# Designing a nanobody against a TetR/AcrR family regulator

The target is a TetR/AcrR family transcriptional regulator from Actinomycetes.

Target sequence: MKSNVKPTSEEIDRALIDIAAFVFARHGFAQGTVQAIADAAGYSKAAVLKRFGSKERIQDAVVAHAEQASSTLARIGAAQPVGPRRDAVLVEALVEMLGERPGMGALVMGAFWLTREPEVLERLTGAQRTLMEAFDPEVWGDEERRVRVVAAIGAVTAAMMARRDENHPDRADVIVAAGLGALGHRPGS

Starting nanobody, numbered sequentially: QVQLVESGGGLVQPGGSLRLSCAASGINENIPAHGWYRQAPGKQRELVARSHSDGTTKYADSVKGRFTISRDNDKSTVYLQMNSLKPEDTAVYYCNILYSLPGIFRWRTSWGQGTQVTVSS

Here is the predicted structure of the unmutated complex.
């Protein structure tokens, strides 16, 4: 059976944006280049520019994707009452999202210290705030909760990044358990 | 360096009203949370009201229905409207602002110096 399994234009754009996130996380928004994105993606510079128009539009798309990711997680969490159930669905969704978009993990871990552009910092800070609030809108009044949410996000992100290039069976269940442990849901025996 | 300046305290009769203001300077970023705490002589500081950027609020049971927390983002100012004041509301009131800093999960809390509210006949 012949199969025409080509990525859609939307899938290509998402992949390019994710690769751009890696480039920007590594070099910063100012030092990242369209050529570096093109090289990493396996496209010509001209092809990347035809799709996005400019480096500035690629940068905006990367930031918009971070905002969209945090908003999506907020909607997922909002379907559950605050507490262990919301935490579980959010950790699971975060692991799944980072599996599909590992560049977003790199951006979260690196991008803030690599840019001095106030607008970009403000938008990424806003996306980060949305992610914190997805777990609990009252998180800001509870220092322990803030620490545990940050720890869970950090643990899941770092573990997903560390496994990015491994040729192993997916152990997402272990990473989910680590995130839930950071939130205090699986106390040690 | 962030500075918070409270104003609007004073002496008021029972049943009266006061509006406390807390002007924040040195903050150019979003404020995810702000609140008011109070401390009566010999007592521990207690939460009065807290508001979050998503619009959720929390009030102490003793002030529900009488106090309203609000914010003017354009002026970087937080308010506490206090109605139907009672002698037990007598305390030093402190504003508290949690604000975001650029960086990976960076936040800081700042406290004001306090403003005296006295409710007496």

All structures and outcomes here are computed predictions, not laboratory measurements.

## 1. N30L+S53M

Q: The binder's N30, in CDR1, grazes target E122 and R129, while its S53, in CDR2, hydrogen-bonds to target E133. What does N30L+S53M do?

A: Affinity is expected to fall sharply, and no reliable binding pose emerges. Greasy side chains probably suit this charged patch poorly, though either substitution could be responsible.

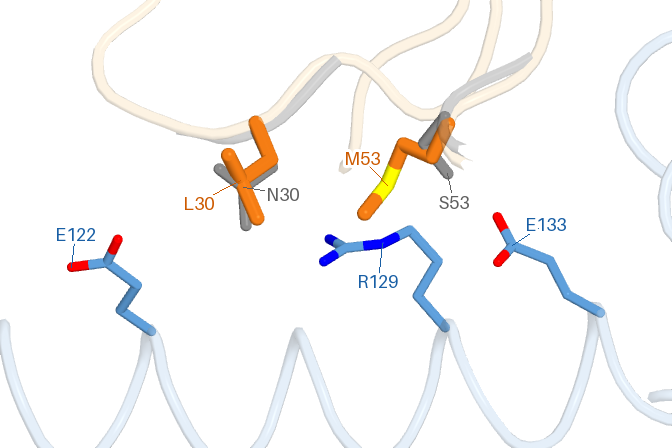
N30L+S53M on the parent's pose near target E122, R129 and E133, with old side chains gray, new ones orange and target residues blue. Dashes in these pictures mark polar contacts in a single prediction; some don't hold up in repeat predictions, and the text doesn't count them.

## 2. N30Y+A33P+D54N

Q: Binder A33 rests on target W140, N30 skims E122 and R129, and D54 brushes E133 and P137. How does N30Y+A33P+D54N fare?

A: It is expected to reduce affinity. The pose is uncertain, but tyrosine's bulk or proline's backbone constraint could disturb CDR1.

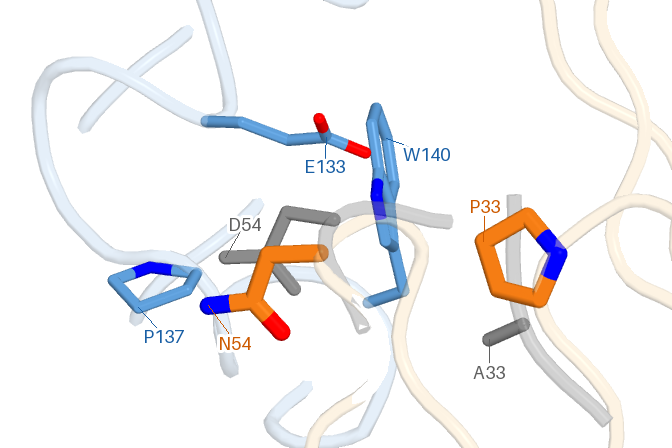
A33P and D54N near target E133, P137 and W140.

## 3. L98E+P102F+I104K

Q: In the binder's CDR3, L98 lies against target W140 and R146, P102 against L121, and I104 against M109. What follows from L98E+P102F+I104K?

A: A large loss of affinity is predicted, with no convincing pose. Placing charges at largely hydrophobic contacts is one plausible cause, and losing the proline is another.

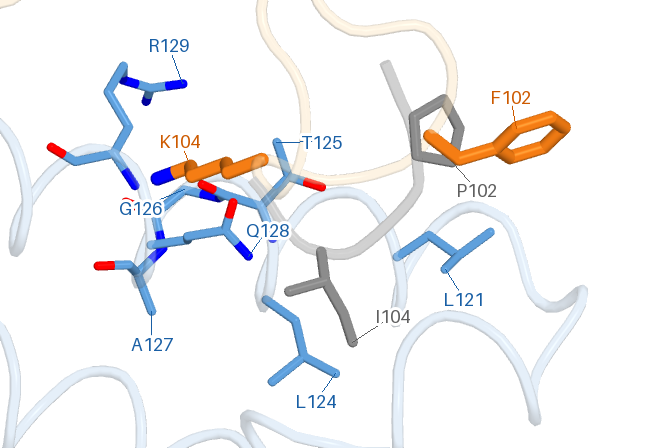
P102F and I104K on the parent's pose, near target L121, T125 and Q128.

## 4. P102N

Q: What if the only substitution is P102N, at the binder's contact with target L121?

A: This alone is expected to reduce affinity greatly, leaving the pose unresolved. Proline probably provides both a nonpolar surface for L121 and a fixed bend in CDR3, and asparagine offers neither.

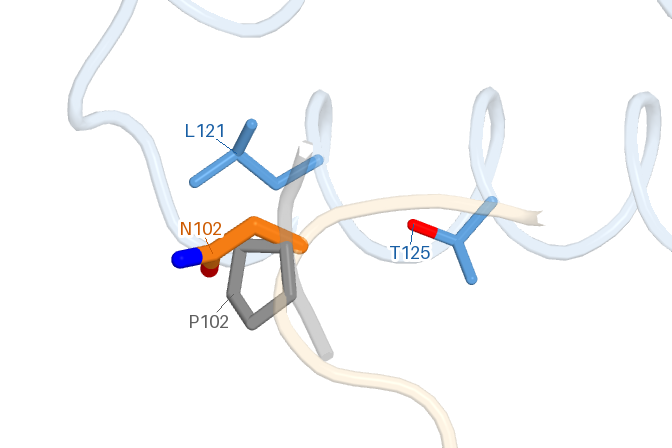
P102N on the parent's pose, near target L121 and T125.

## 5. P32E+D54F

Q: Binder P32 sits against target R129 and W140, and D54 lightly touches E133 and P137. What comes of P32E+D54F?

A: Predicted affinity drops, and the model finds no dependable pose. Glutamate could in principle pair with R129, but may replace proline poorly against W140. Phenylalanine's share in the loss is unknown.

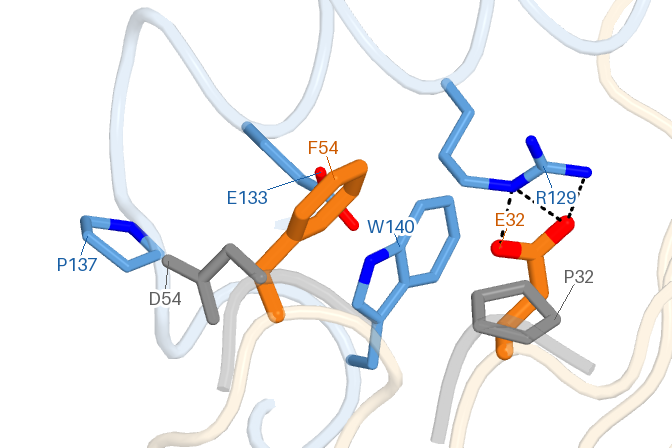
P32E+D54F near target R129, E133, P137 and W140.

## 6. E29L+H34M+T56I

Q: Binder E29 and H34, in CDR1, make no lasting target contact, and T56, in CDR2, just reaches target P137. What does E29L+H34M+T56I change?

A: It is expected to enhance affinity and becomes the parent. L29 now packs against target L121, I56 grazes P137 and E138, and M34 has no steady contact. Binder N30 gains hydrogen bonds to target T125 and the E122 backbone, while binder S100 settles against T125.

Trading an acid near E122 for a leucine that meets L121 is an appealing explanation, but the substitutions are not tested separately.

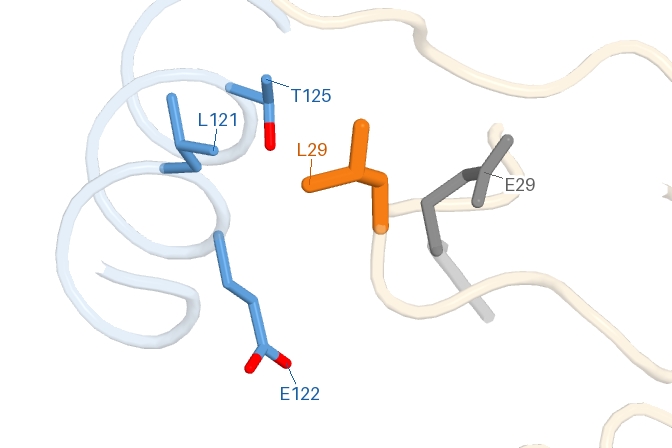
E29L near target L121, E122 and T125.

## 7. R50N

Q: The parent's R50, in CDR2, makes only glancing contact with target G141. What is the effect of R50N?

A: Expected affinity falls steeply, with no trustworthy pose. So light a contact does not explain this. Arginine's positive charge may matter near the target's acidic E138.

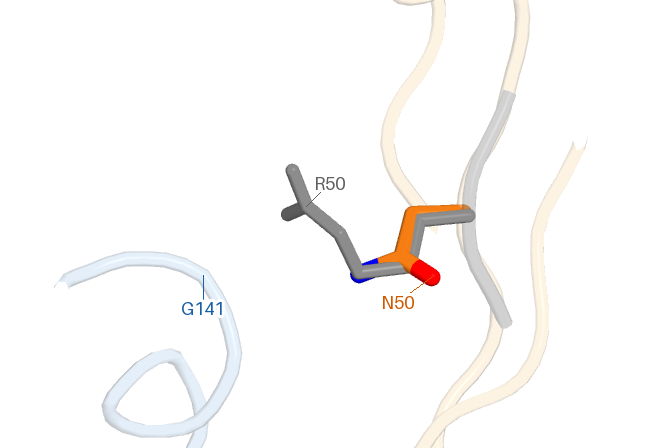
R50N on the parent's pose, near target G141.

## 8. N30D

Q: Binder N30 hydrogen-bonds to target T125, R129 and the E122 backbone, and also leans on R129. How does N30D compare?

A: It is expected to reduce affinity substantially, and the pose becomes uncertain. Aspartate is similar in shape, but its side chain cannot donate hydrogen bonds. Repulsion from E122 may also outweigh any attraction to R129.

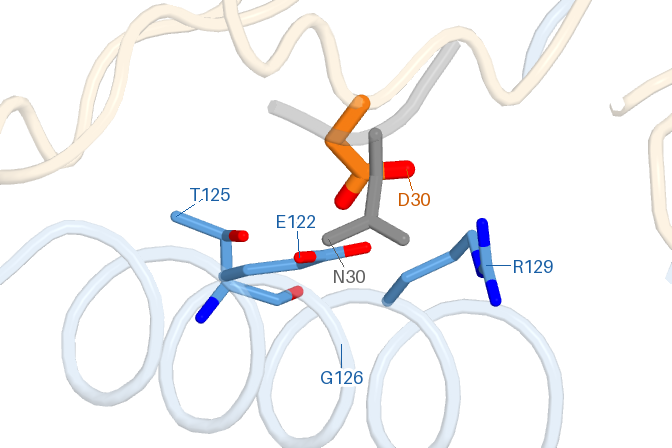
N30D on the parent's pose, near target E122, T125 and R129.

## 9. A33Q+I56L

Q: Binder A33 now brushes target W140, and I56 skims P137 and E138. What happens with A33Q+I56L?

A: The prediction is much weaker binding, without a settled pose. Glutamine may be too large beside W140, although the subtler leucine swap could contribute.

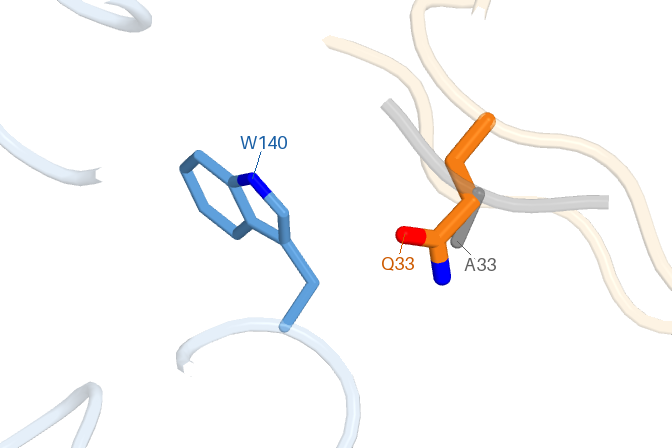
A33Q beside target W140.

## 10. P32L+R50T+W107F

Q: Binder W107, in CDR3, nestles against target M132, W140 and V150. P32 meets R129 and W140, and R50 grazes G141. Where does P32L+R50T+W107F lead?

A: Affinity is expected to decline steeply, and no clear pose forms. Phenylalanine may cover the hydrophobic patch less fully, but removing R50 is already costly in variant 7.

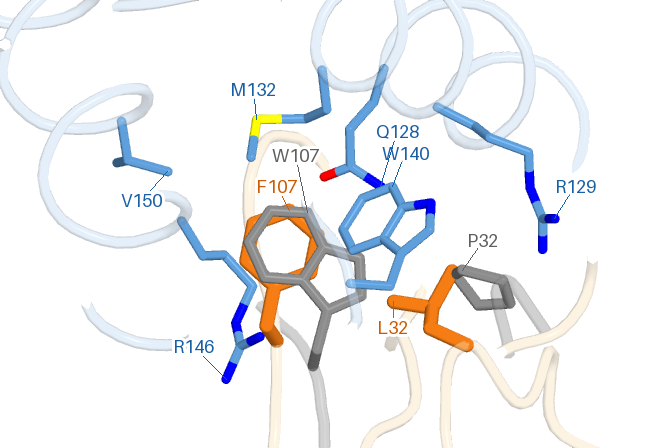
W107F and P32L near target R129, M132, W140 and V150.

## 11. N28D+I31D+F105L

Q: Binder F105 packs among target Q128, M132, V150 and I153, with a backbone hydrogen bond to Q128. N28 brushes E122, and I31 has no stable contact. What about N28D+I31D+F105L?

A: This variant is expected to reduce affinity greatly and lacks a credible pose. Leucine may underfill the ring's space, and the added acids may be unwelcome near E122.

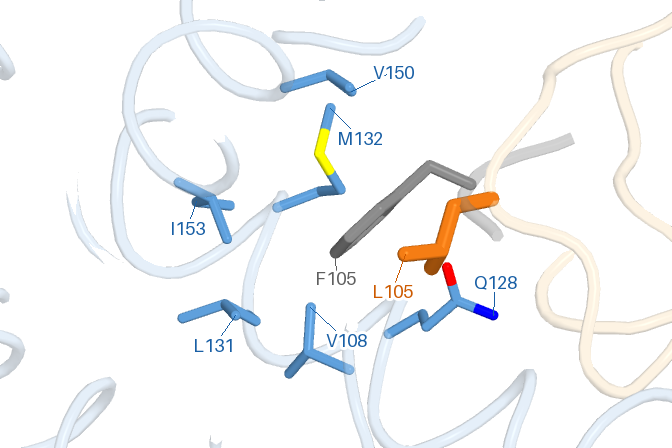
F105L on the parent's pose, near target Q128, M132, V150 and I153.

## 12. I31D+D54K+L101Y

Q: Binder D54 lies close to the like-charged target E133, L101 skims T125, and I31 has no regular partner. How does I31D+D54K+L101Y perform?

A: Modelled affinity is far lower, with the pose undetermined. Lysine should relieve the repulsion, so the contacts offer no clear explanation. Aspartate at 31 might unsettle CDR1.

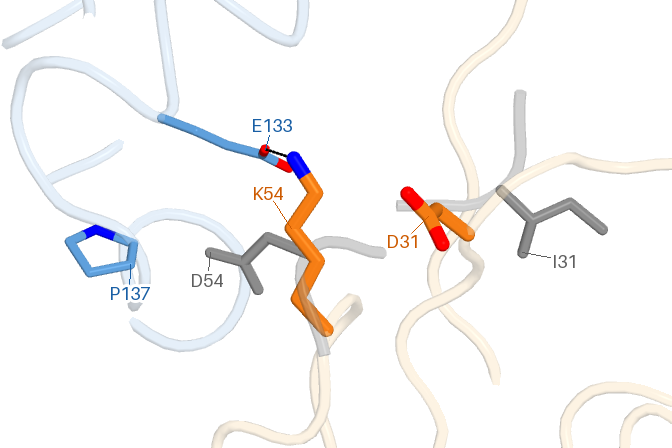
D54K and I31D, with target E133 and P137.

## 13. R50Q+H52N+L98D

Q: Binder H52, in CDR2, hydrogen-bonds to the target's P137 backbone and rests on E138 and W140. L98 also meets W140, and R50 grazes G141. What does R50Q+H52N+L98D bring?

A: A major reduction in affinity is expected, and no firm pose appears. Losing arginine or putting an acid against W140 could account for it, but the individual effects are hidden.

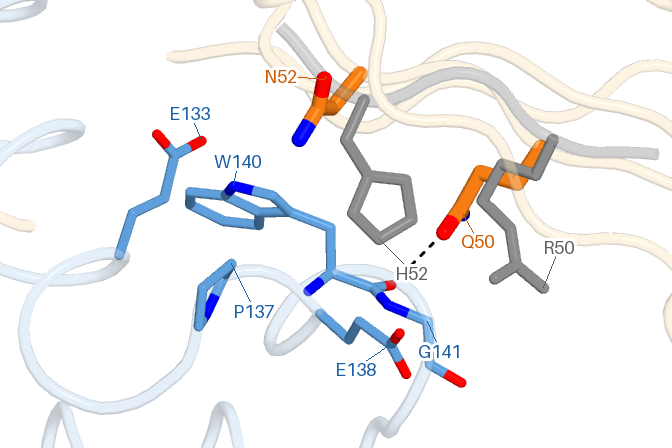
H52N and R50Q near target P137, E138, W140 and G141.

## 14. S53I+K58H+P102Q

Q: Binder S53 contacts target R129 and hydrogen-bonds to E133, K58 forms a salt bridge with E138, and P102 meets L121. What results from S53I+K58H+P102Q?

A: Predicted affinity plunges, with no reliable pose. The variant gives up a hydroxyl, a dependable positive charge and the proline implicated by variant 4, any of which may matter.

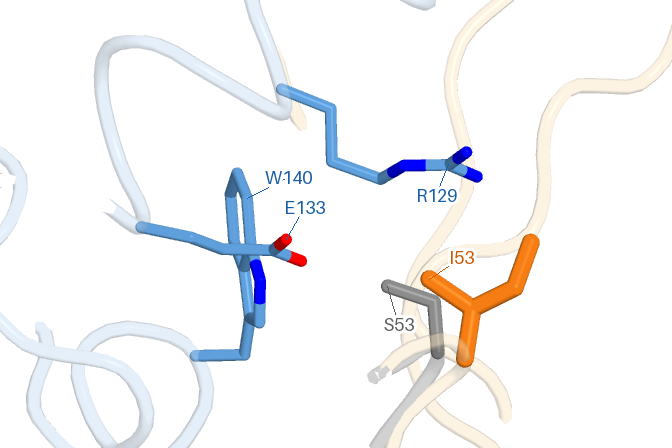
S53I on the parent's pose, near target R129, E133 and W140.

## 15. I56M+L98E+L101Y

Q: Binder L98 packs against target W140, I56 brushes P137 and E138, and L101 just reaches T125. How does I56M+L98E+L101Y turn out?

A: It is expected to reduce affinity markedly, again without a clear pose. As in variants 3 and 13, an acid at 98 accompanies the loss, suggesting that W140 prefers a nonpolar neighbor.

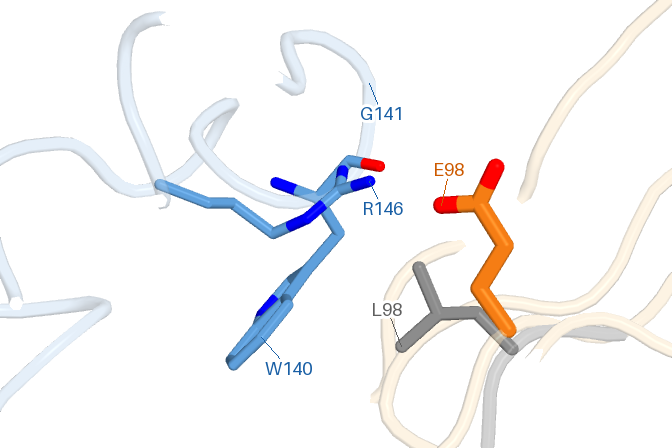
L98E on the parent's pose, near target W140, G141 and R146.

## 16. D54Q+I104P

Q: Binder D54 sits near the target's acidic E133, and I104 lies against M109. What does D54Q+I104P do?

A: Affinity is expected to rise, making this the new parent. Q54 lightly touches E133, and P104 packs against target W113. Binder L29, N30 and R50 gain packing with target E122, T125 and G141, respectively. Hydrogen bonds from N30 to the E122 backbone and from the binder's G103 backbone to target Q128 disappear.

Glutamine removes a like-charge pairing, and proline may stiffen CDR3 against an aromatic ring. Either could drive the gain.

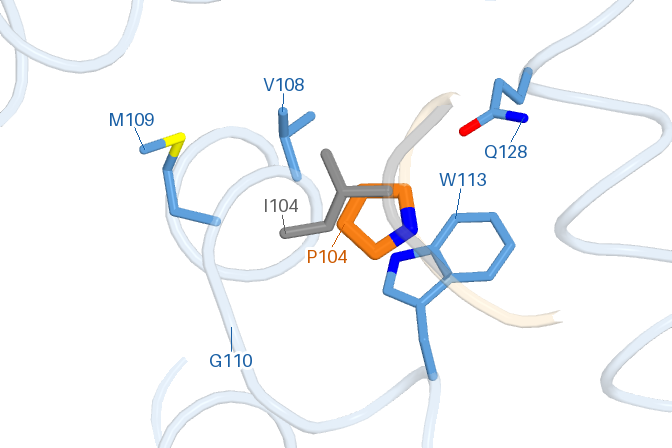
I104P near target M109, W113 and Q128.

## 17. I56T+G103K+P104Q

Q: Binder I56 now rests on target P137, G103 skims W113 and Q128, and P104 meets W113. What follows from I56T+G103K+P104Q?

A: The variant is expected to reduce affinity severely and has no convincing pose. Replacing neighboring glycine and proline may reshape the CDR3 turn, while threonine offers P137 less nonpolar surface.

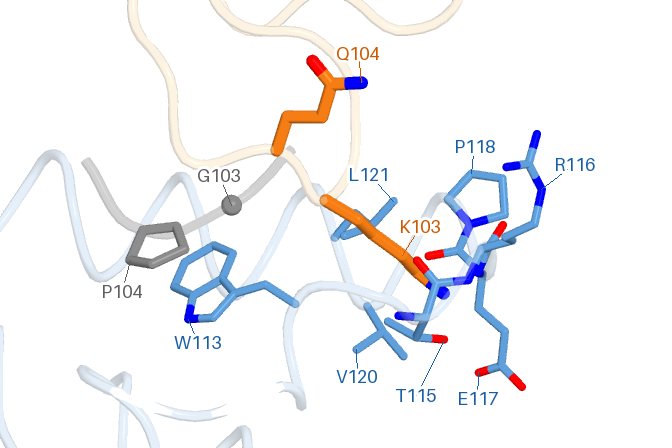
P104Q and G103K on the parent's pose, near target W113, P118 and L121.

## 18. H52N

Q: Binder H52 hydrogen-bonds to the target's P137 backbone and lies against E138 and W140. What does H52N do by itself?

A: It is expected to enhance affinity and is carried forward. N52 only grazes target E133, P137 and W140, and binder S53 loses its hydrogen bond to E133. However, binder R50 gains a salt bridge with target E138, K58 packs against E138, and N30 gains a backbone hydrogen bond with E122.

The smaller side chain may let R50 reach E138. The result also points to R50Q or L98D as the likelier trouble in variant 13.

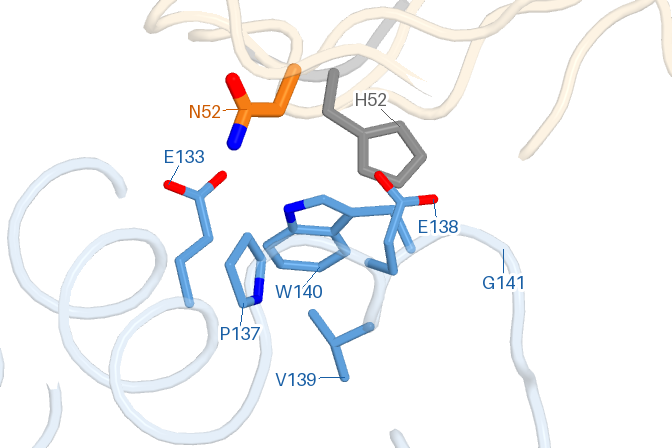
H52N near target E133, P137, E138 and W140.

## What this target wants from a binder

The best design is variant 18, which carries E29L+H34M+H52N+D54Q+T56I+I104P. Its interface is modelled with confidence, and it is expected to bind far more strongly than the starting nanobody.

Final sequence: QVQLVESGGGLVQPGGSLRLSCAASGINLNIPAMGWYRQAPGKQRELVARSNSQGITKYADSVKGRFTISRDNDKSTVYLQMNSLKPEDTAVYYCNILYSLPGPFRWRTSWGQGTQVTVSS

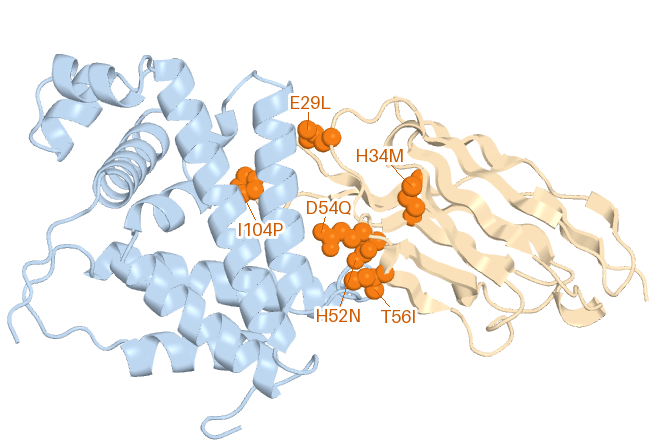
The final complex, with the target pale blue, the binder pale orange and side chains that differ from the start as orange spheres.

The predictions favor a hydrophobic CDR3. The binder's aromatic F105 and W107 cover target M132 and V150, with F105 also reaching V108, M109 and I153. Binder P102 meets target L121, and P104 meets M109 and W113. Target W140 is surrounded by the binder's nonpolar P32, A33, L98 and W107, while binder L29 and I56 add packing on L121 and P137.

The polar contacts appear just as selective. The models favor a neutral amide at binder 30 to bond with target T125, serine at 53 for R129, and arginine at 50 to pair with E138, with K58 alongside. A compact asparagine at binder 52 is preferred to histidine, and neutral glutamine at 54 appears to suit the target's E133.

The clearest changes to avoid, each predicted to be costly alone, are N30D, R50N and P102N. Evidence from combined substitutions also argues, less firmly, against acids at binder 31 or 98, larger residues at 33, hydrophobic ones at 53, and smaller ones at 105 or 107.